Editing a nanobody against a winged helix-turn-helix protein

The target was a winged helix-turn-helix domain-containing protein from Burkholderiaceae.

Target sequence: MTQTQVLLKHLRKAGSITQREALLDHGVQSLTRRITELRDAGFNIHSSMRAHPVTGQRYCRYILGTPEKL

Starting nanobody, numbered sequentially along the chain: EVQLVESGGGLVQTGGSLRLSCTASGSTSRVGGMGWYRQVPGTQYELVAGIASSGTAVYEDSVKGRFTISRDNAKNTLYLQMNSLKPEDTGMYYCAGRDSYGRLLSWGQGTQVTVSS

Predicted starting complex, target first:
Amino acid sequence: MTQTQVLLKHLRKAGSITQREALLDHGVQSLTRRITELRDAGFNIHSSMRAHPVTGQRYCRYILGTPEKL
Amino acid sequence: EVQLVESGGGLVQTGGSLRLSCTASGSTSRVGGMGWYRQVPGTQYELVAGIASSGTAVYEDSVKGRFTISRDNAKNTLYLQMNSLKPEDTGMYYCAGRDSYGRLLSWGQGTQVTVSS
């Protein structure tokens, strides 16, 4: 199973993912590249910029949206 | 303009195989990723399988291991090899192409796949 397919499975189950989750749960180091591949292949994925409530560190949460209508 | 034409659909028994084709014409250099969608009447379209411009393929869980998406860039043709077909795979199958920004460029008129039990 490719890294991109693993991340799609995660997104379908959990609805969203961050780079930390991709690394810790799946060993995926380049989440942004995988997200670009998913978007290019036709998946509707939104970027949501967040800040950690304790550290203030900014991160992106990627959210799987509804399928694009034809 | 990019035109997409699907072919290869038909009626097949459960457990059978079909190979769908989608030939792109026109401004094909604009096409990045491509994918196959299907619709059972009265339901939403679902992406069955997609292939990124990088060549990376992704599949819906229900078809993974049974369907294979592939692309021949020299012929501007996208394929979907469908094996171990089930009645649940019945639907209208559409080919769609996207630009390098992921925007939908075009889709075909569809090809019907019917899997009898």
């Amino acid at each position: 199973m490719t890294q991109t397919q693993v991340l799609l499975k995660h997104l379908r189950k959990a609805g969203s993912i961050t780079q930390r989750e991709a690394l810790l749960d799946h060993g995926v180091q380049s989440l942004t590249r995988r997200i670009t591949e998913l978007r290019d292949a036709g998946f509707n994925i939104h970027s949501s910029m967040r800040a950690h409530p304790v550290t203030g560190q900014r991160y992106c949460r990627y959210i799987l949206g509804t399928p694009e209508k034809l | 303009e990019v035109q997409l034409v699907e072919s290869g659909g038909g009626l097949v028994q459960t457990g059978g195989s079909l190979r769908l084709s989608c030939t792109a014409s026109g401004s094909t250099s604009r096409v990045g990723g491509m994918g196959w969608y299907r619709q059972v009447p009265g339901t939403q379209y679902e992406l069955v399988a997609g292939i990124a411009s990088s060549g990376t393929a992704v599949y819906e869980d229900s078809v993974k291991g049974r369907f294979t998406i592939s692309r021949d860039n020299a012929k501007n043709t996208l394929y979907l090899q469908m094996n171990s077909l089930k009645p649940e795979d019945t639907g209208m199958y559409y080919c769609a192409g996207r630009d390098s920004y992921g925007r939908l460029l075009s889709w075909g008129q569809g090809t019907q796949v019917t899997v009898s039990s």

All structures and binding outcomes described here came from computation rather than experiment.

1. Y59F/G102Y changed the binder's Tyr59 in CDR2 and Gly102 in CDR3. The starting design could not be placed reliably on the target, so neither had defined contacts. The candidate outperformed it by a wide margin in silico and became the template. Phe59 formed a backbone hydrogen bond to target Gln5, and Tyr102 lay against target Thr36, Arg39 and Asp40. The added ring plausibly supplied a contact surface that glycine lacked, but neither edit was tested alone.

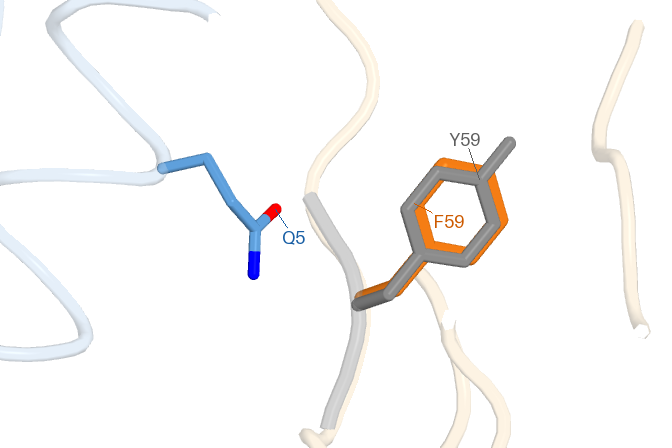
Y59F beside target Gln5, with the old side chain gray, the new one orange and target residues blue. Throughout, dashed lines are the polar contacts of just the one model drawn; some don't hold up in repeat predictions, and the text doesn't count them.

2. S54R replaced a CDR2 serine that hydrogen-bonded to target Glu37. Computed binding was essentially unchanged, and the template stood. Arg54 only grazed target Asp40 and formed no salt bridge, despite the acidic neighborhood. The serine's hydrogen bond therefore appeared dispensable.

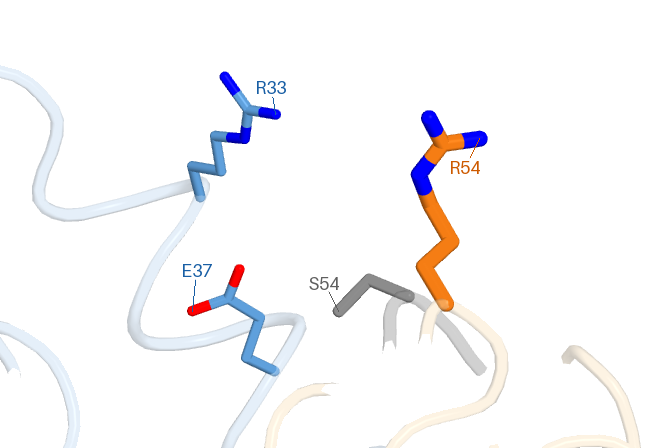
S54R with target Arg33 and Glu37.

3. L104R altered a CDR3 leucine that rested against target Glu68 and Leu70. The edit was predicted to diminish binding sharply and was dropped. No dependable pose remained. Although arginine could in principle pair with the glutamate, the nonpolar contact between the two leucines probably mattered more.

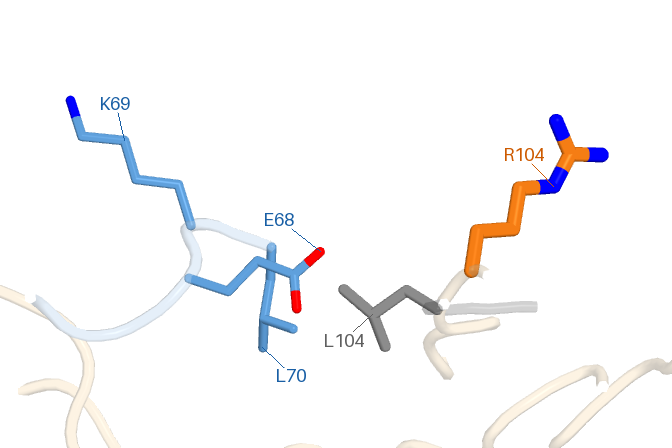
L104R overlaid on the template's pose, with target Glu68, Lys69 and Leu70.

4. G50S added a side chain to a CDR2 glycine that lightly touched target Ala41. By the model, this candidate was far less likely to bind, and it was set aside. Its placement on the target became uncertain. A glycine with few contacts can still matter by leaving room for a close approach, and even serine may have been too large here.

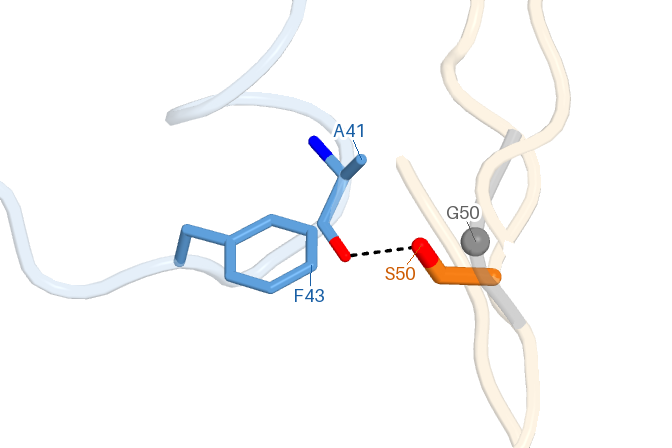
G50S with target Ala41 and Phe43.

5. R98K/Y102F made two conservative edits in CDR3. Arg98 had contacted target Gly42 and formed a salt bridge with target Glu68, while Tyr102 lay along target Thr36, Arg39 and Asp40. Computed binding went down, so the template was retained. Phe102 preserved the tyrosine's contacts, whereas Lys98 kept Gly42 but lost the salt bridge. Lysine's shorter reach was a plausible cause, though the missing tyrosine hydroxyl could also have contributed.

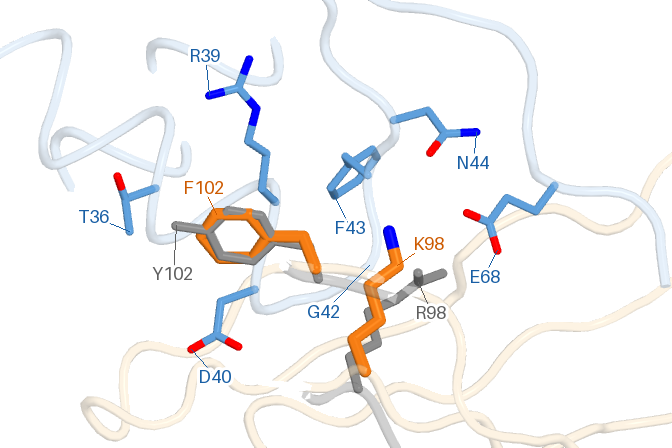
R98K/Y102F with target residues including Thr36, Arg39, Asp40, Gly42 and Glu68.

6. Y102K exchanged the binder's ring over target Thr36, Arg39 and Asp40 for a flexible, positively charged chain. The candidate underperformed in silico and was not kept. Lys102 gained a salt bridge to Asp40 and still met Arg39, but it no longer reached Thr36. The backbone hydrogen bond from binder Gly33 to target Asp40 also vanished. An exposed ion pair apparently could not replace the ring's broad coverage.

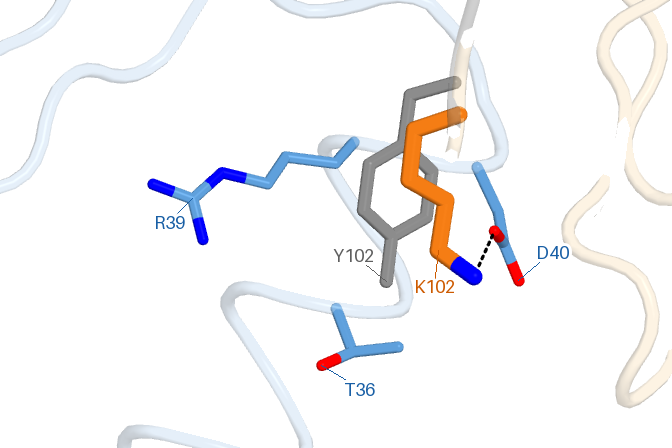
Y102K with target Thr36, Arg39 and Asp40.

7. A57Y enlarged a CDR2 alanine that had only marginal contact with target Gln5. Computed binding fell steeply, and the template stayed. The model could no longer settle on a complex. So slight an original contact did not explain the loss, although the bulky ring may have disturbed the binder's neighboring Thr56 and Val58, which both met the target.

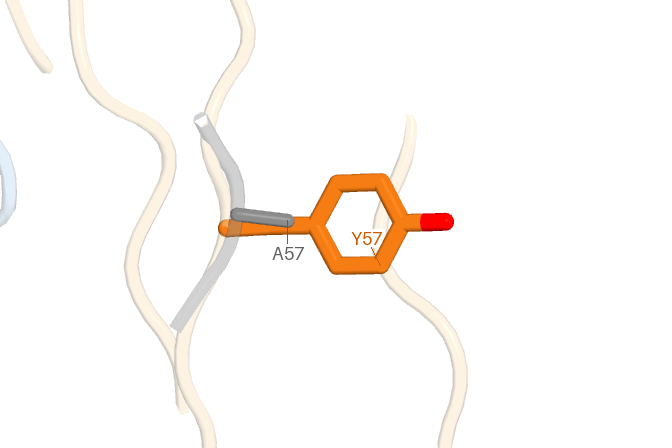
A57Y, with no target residue close enough to be drawn.

8. T56S/V58I removed a methyl group from one CDR2 residue and added one to another. Thr56 had touched target Thr4 and hydrogen-bonded to target Glu37. Val58 had nestled among target Leu8, Leu38, Ala41 and Phe43. The pair was predicted to diminish binding greatly and was discarded. No reliable pose emerged. Isoleucine may have overfilled a snug hydrophobic site, or serine may have given up useful packing; the two effects could not be separated.

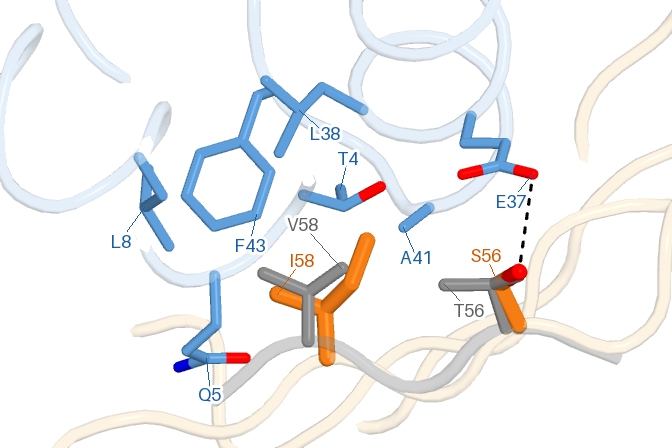
T56S/V58I with target residues including Thr4, Leu8, Glu37, Leu38, Ala41 and Phe43.

9. G33S/Y102K combined a CDR1 edit with the lysine of candidate 6. In the template, the backbone of Gly33 hydrogen-bonded to target Asp40, and Tyr102 covered target Thr36, Arg39 and Asp40. This candidate underperformed severely in silico, leaving the template in place. It had no trustworthy binding geometry. Because Y102K alone had cost less, the serine probably added to the damage, perhaps by crowding the approach to Asp40 or reshaping its own loop.

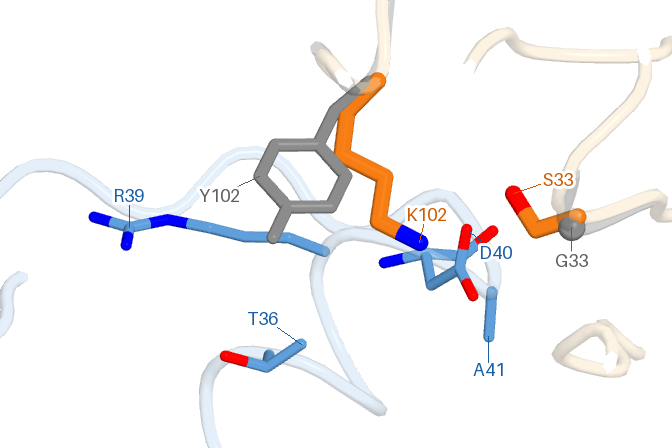
G33S/Y102K overlaid on the template's pose, with target Thr36, Arg39, Asp40 and Ala41.

10. L104K put lysine in place of the binder leucine that contacted target Glu68 and Leu70. The model rated the candidate much less likely to bind, and it was abandoned. As with arginine, the complex could not be placed with confidence. The shared result suggested that a positive charge near Glu68 was a poor exchange for a branched, nonpolar side chain against Leu70.

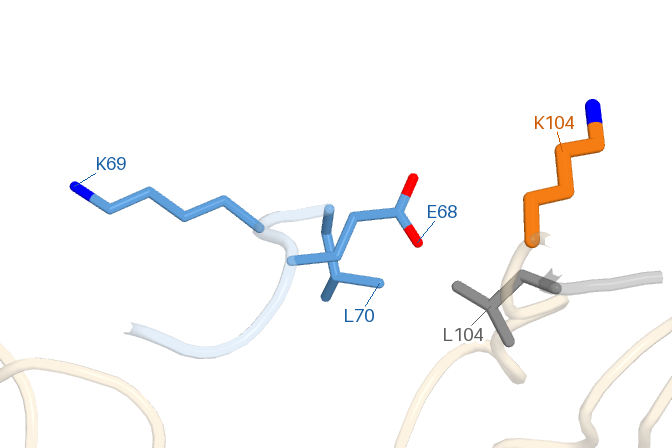
L104K with target Glu68, Lys69 and Leu70.

11. A52S added a hydroxyl to a CDR2 alanine that sat against target Glu37 and Asp40. Computed binding declined, and the alanine was retained. Ser52 kept both contacts without gaining a hydrogen bond, while binder Ser54 lost its bond to Glu37. That loss had been tolerated in candidate 2, so it was an incomplete explanation. The site may have had little room for extra bulk, particularly an unpaired polar group.

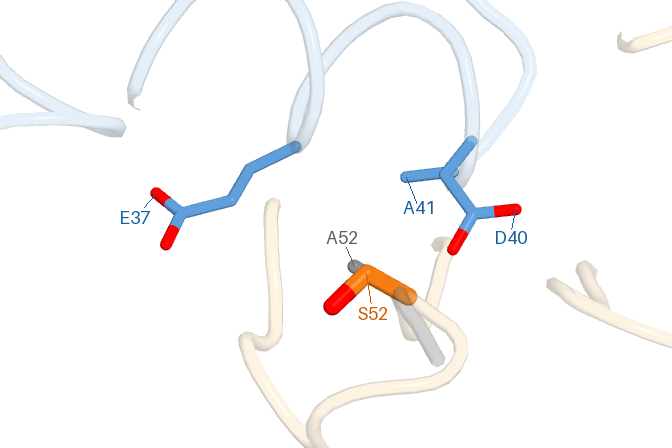
A52S with target Glu37, Asp40 and Ala41.

12. A52L/F59M edited two CDR2 positions: Ala52, which abutted target Glu37 and Asp40, and Phe59, whose backbone bonded to target Gln5. The candidate fell far below the template in silico and was not carried forward. No credible pose was found. Crowding by leucine against the target helix would have fitted the result with serine, but the loss of the ring at position 59 could not be excluded as a cause.

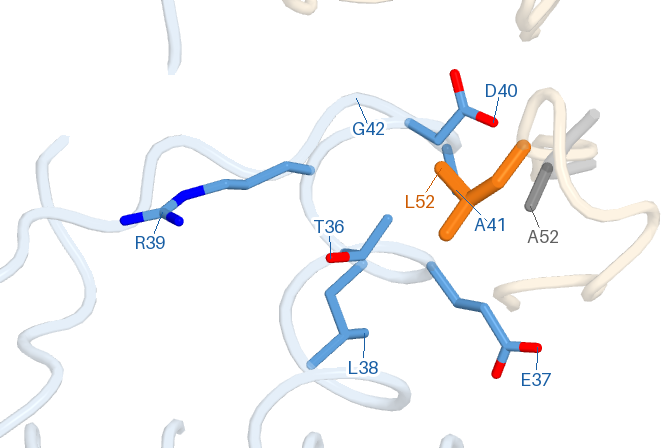
A52L/F59M at position 52, overlaid on the template's pose, with target Thr36 through Gly42.

13. R98F substituted an aromatic ring for the CDR3 arginine that touched target Gly42 and paired with target Glu68. A large drop in binding was predicted, so the template remained. The candidate lacked a well-defined pose. Phenylalanine could not form the salt bridge, which had also been missing in candidate 5. Together the results pointed to a need for arginine's charge and reach, though the rigid ring may also have fitted poorly.

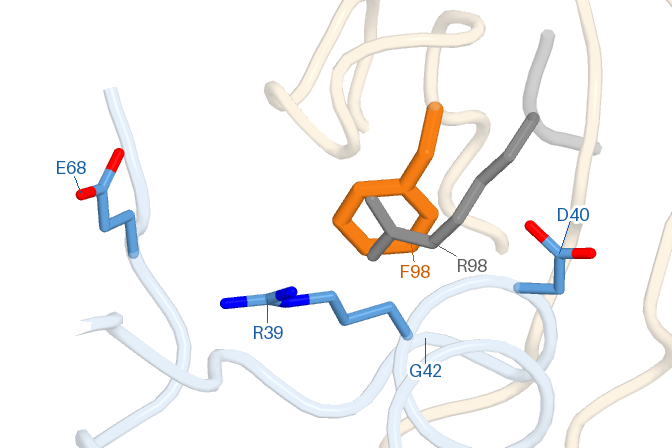
R98F with target Arg39, Asp40, Gly42 and Glu68.

14. S53F replaced a CDR2 serine that hydrogen-bonded to target Asp40 through both its backbone and its side chain. The edit was predicted to boost binding, and this candidate became the template. Phe53 retained only the backbone bond. Elsewhere, binder Gly33 lost its bond to Asp40, and binder Val58 lost contact with target Leu8. These changes did not account for the gain; the ring may instead have helped to stabilize the loop.

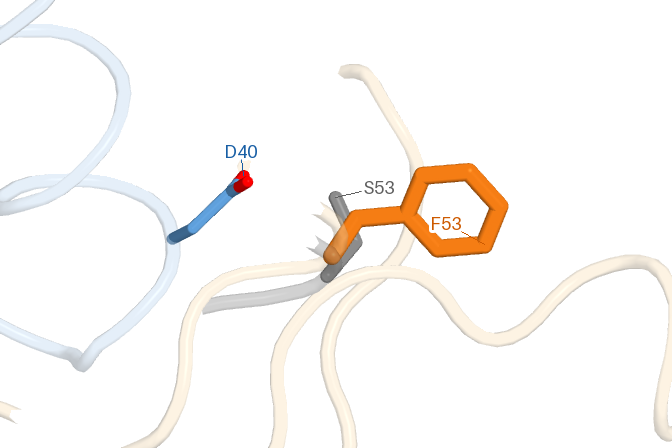
S53F with target Asp40.

15. T56V swapped a hydroxyl for a methyl group in CDR2, where Thr56 touched target Thr4 and hydrogen-bonded to target Glu37. The candidate performed about as well as the template in silico and did not replace it. Val56 still met both residues, but neither it nor binder Ser54 hydrogen-bonded to Glu37. Since valine and threonine have similar branched shapes, fit seemed to count for more here than hydrogen bonding.

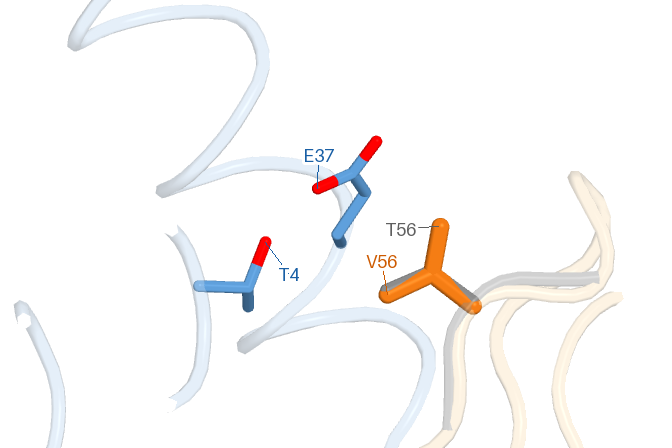
T56V with target Thr4 and Glu37.

16. L104D introduced a short acidic side chain at the binder leucine, which in the current template contacted target Leu70. Computed binding went down drastically, and the leucine stayed. The model found no convincing arrangement of the two proteins. Repulsion from nearby target Glu68 was possible, but positive residues had also fared badly here. The simplest common explanation was the loss of hydrophobic contact with Leu70.

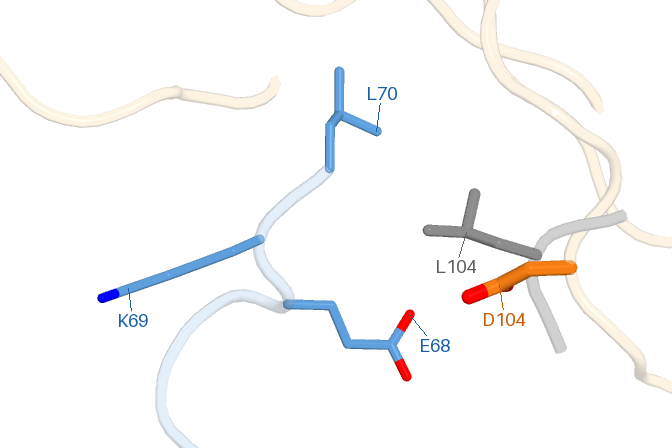
L104D overlaid on the template's pose, with target Glu68, Lys69 and Leu70.

17. A96I enlarged an alanine at the base of CDR3 that just brushed target Leu70. This candidate was far less likely to bind, by the model, and was not adopted. Its pose could not be established. Although isoleucine suited a leucine partner chemically, it probably intruded on space that Leu70 or the surrounding binder side chains needed.

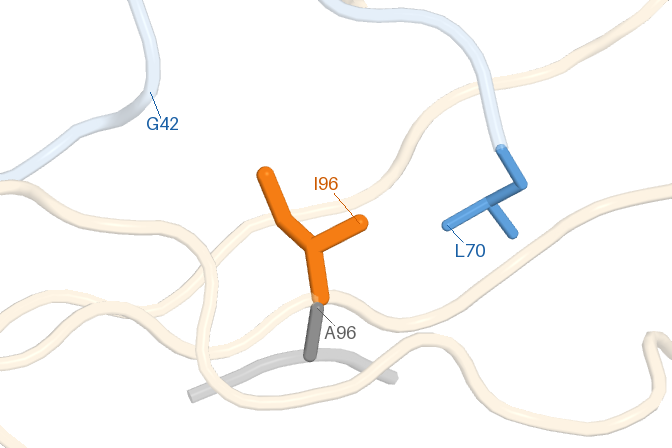
A96I with target Gly42 and Leu70.

18. M34I changed a CDR1 methionine that made only glancing contact with target Asp40 and Ala41. The candidate outperformed the template in silico and took its place. Ile34 touched the same residues just as lightly, and binder Thr56 lost contact with target Thr4, so the contacts offered no explanation. This position usually points into the nanobody core, where a more rigid, branched residue may have steadied CDR1.

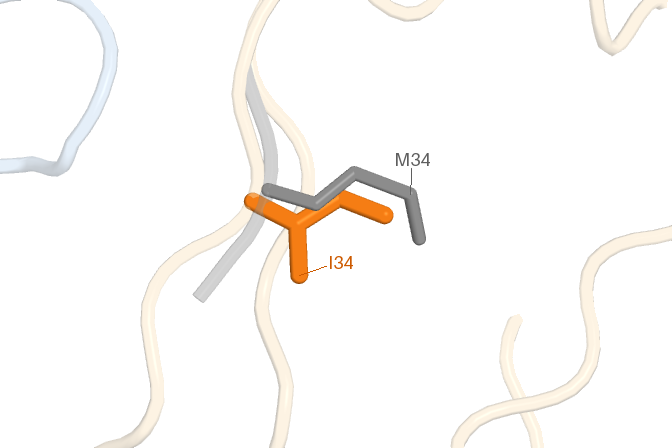
M34I, with no target residue close enough to be drawn.

Candidate 18 was the best design overall, carrying M34I/S53F/Y59F/G102Y. It far outperformed the starting nanobody in silico, although its predicted interface was only moderately confident.

Final sequence: EVQLVESGGGLVQTGGSLRLSCTASGSTSRVGGIGWYRQVPGTQYELVAGIAFSGTAVFEDSVKGRFTISRDNAKNTLYLQMNSLKPEDTGMYYCAGRDSYYRLLSWGQGTQVTVSS

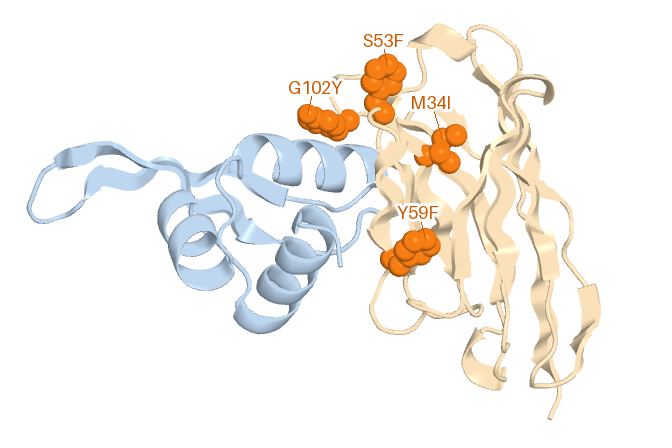
The whole final complex, with the target pale blue, the binder pale orange and side chains that differ from the start as orange spheres.

Along the target's helix from Thr36 to Ala41, the predictions favored an aromatic residue at binder position 102, covering target Thr36, Arg39 and Asp40. They also favored small residues where the binder came close, namely Gly50, Ala52 and probably Gly33. Binder Phe53 and Phe59 made backbone hydrogen bonds to target Asp40 and Gln5, respectively, while binder Val58 occupied the hydrophobic patch of target Leu8, Leu38 and Phe43. Phe53 and Ile34 were each preferred without adding contacts, and the side-chain hydrogen bonds from binder positions 54 and 56 to target Glu37 appeared optional.

Near the target's C-terminus, the predictions favored binder Arg98 paired with target Glu68, and binder Leu104 against target Leu70. The framework residues Tyr37, Tyr45, Tyr94 and Trp107 also gathered around Leu70. Elsewhere in the framework, Leu47 met target Gly42 and Phe43, Glu60 paired with target Arg12, and Lys64 touched target Met1 and Gln5, but none of these framework positions was varied.

The changes to avoid, by the model, were a charge of either sign at binder position 104, lysine at 102, loss of the arginine at 98, and added bulk at 50, 52, 57 or 96. Overall, the predictions favored preserving close fit and nonpolar contact over adding charges to match the target's acidic residues.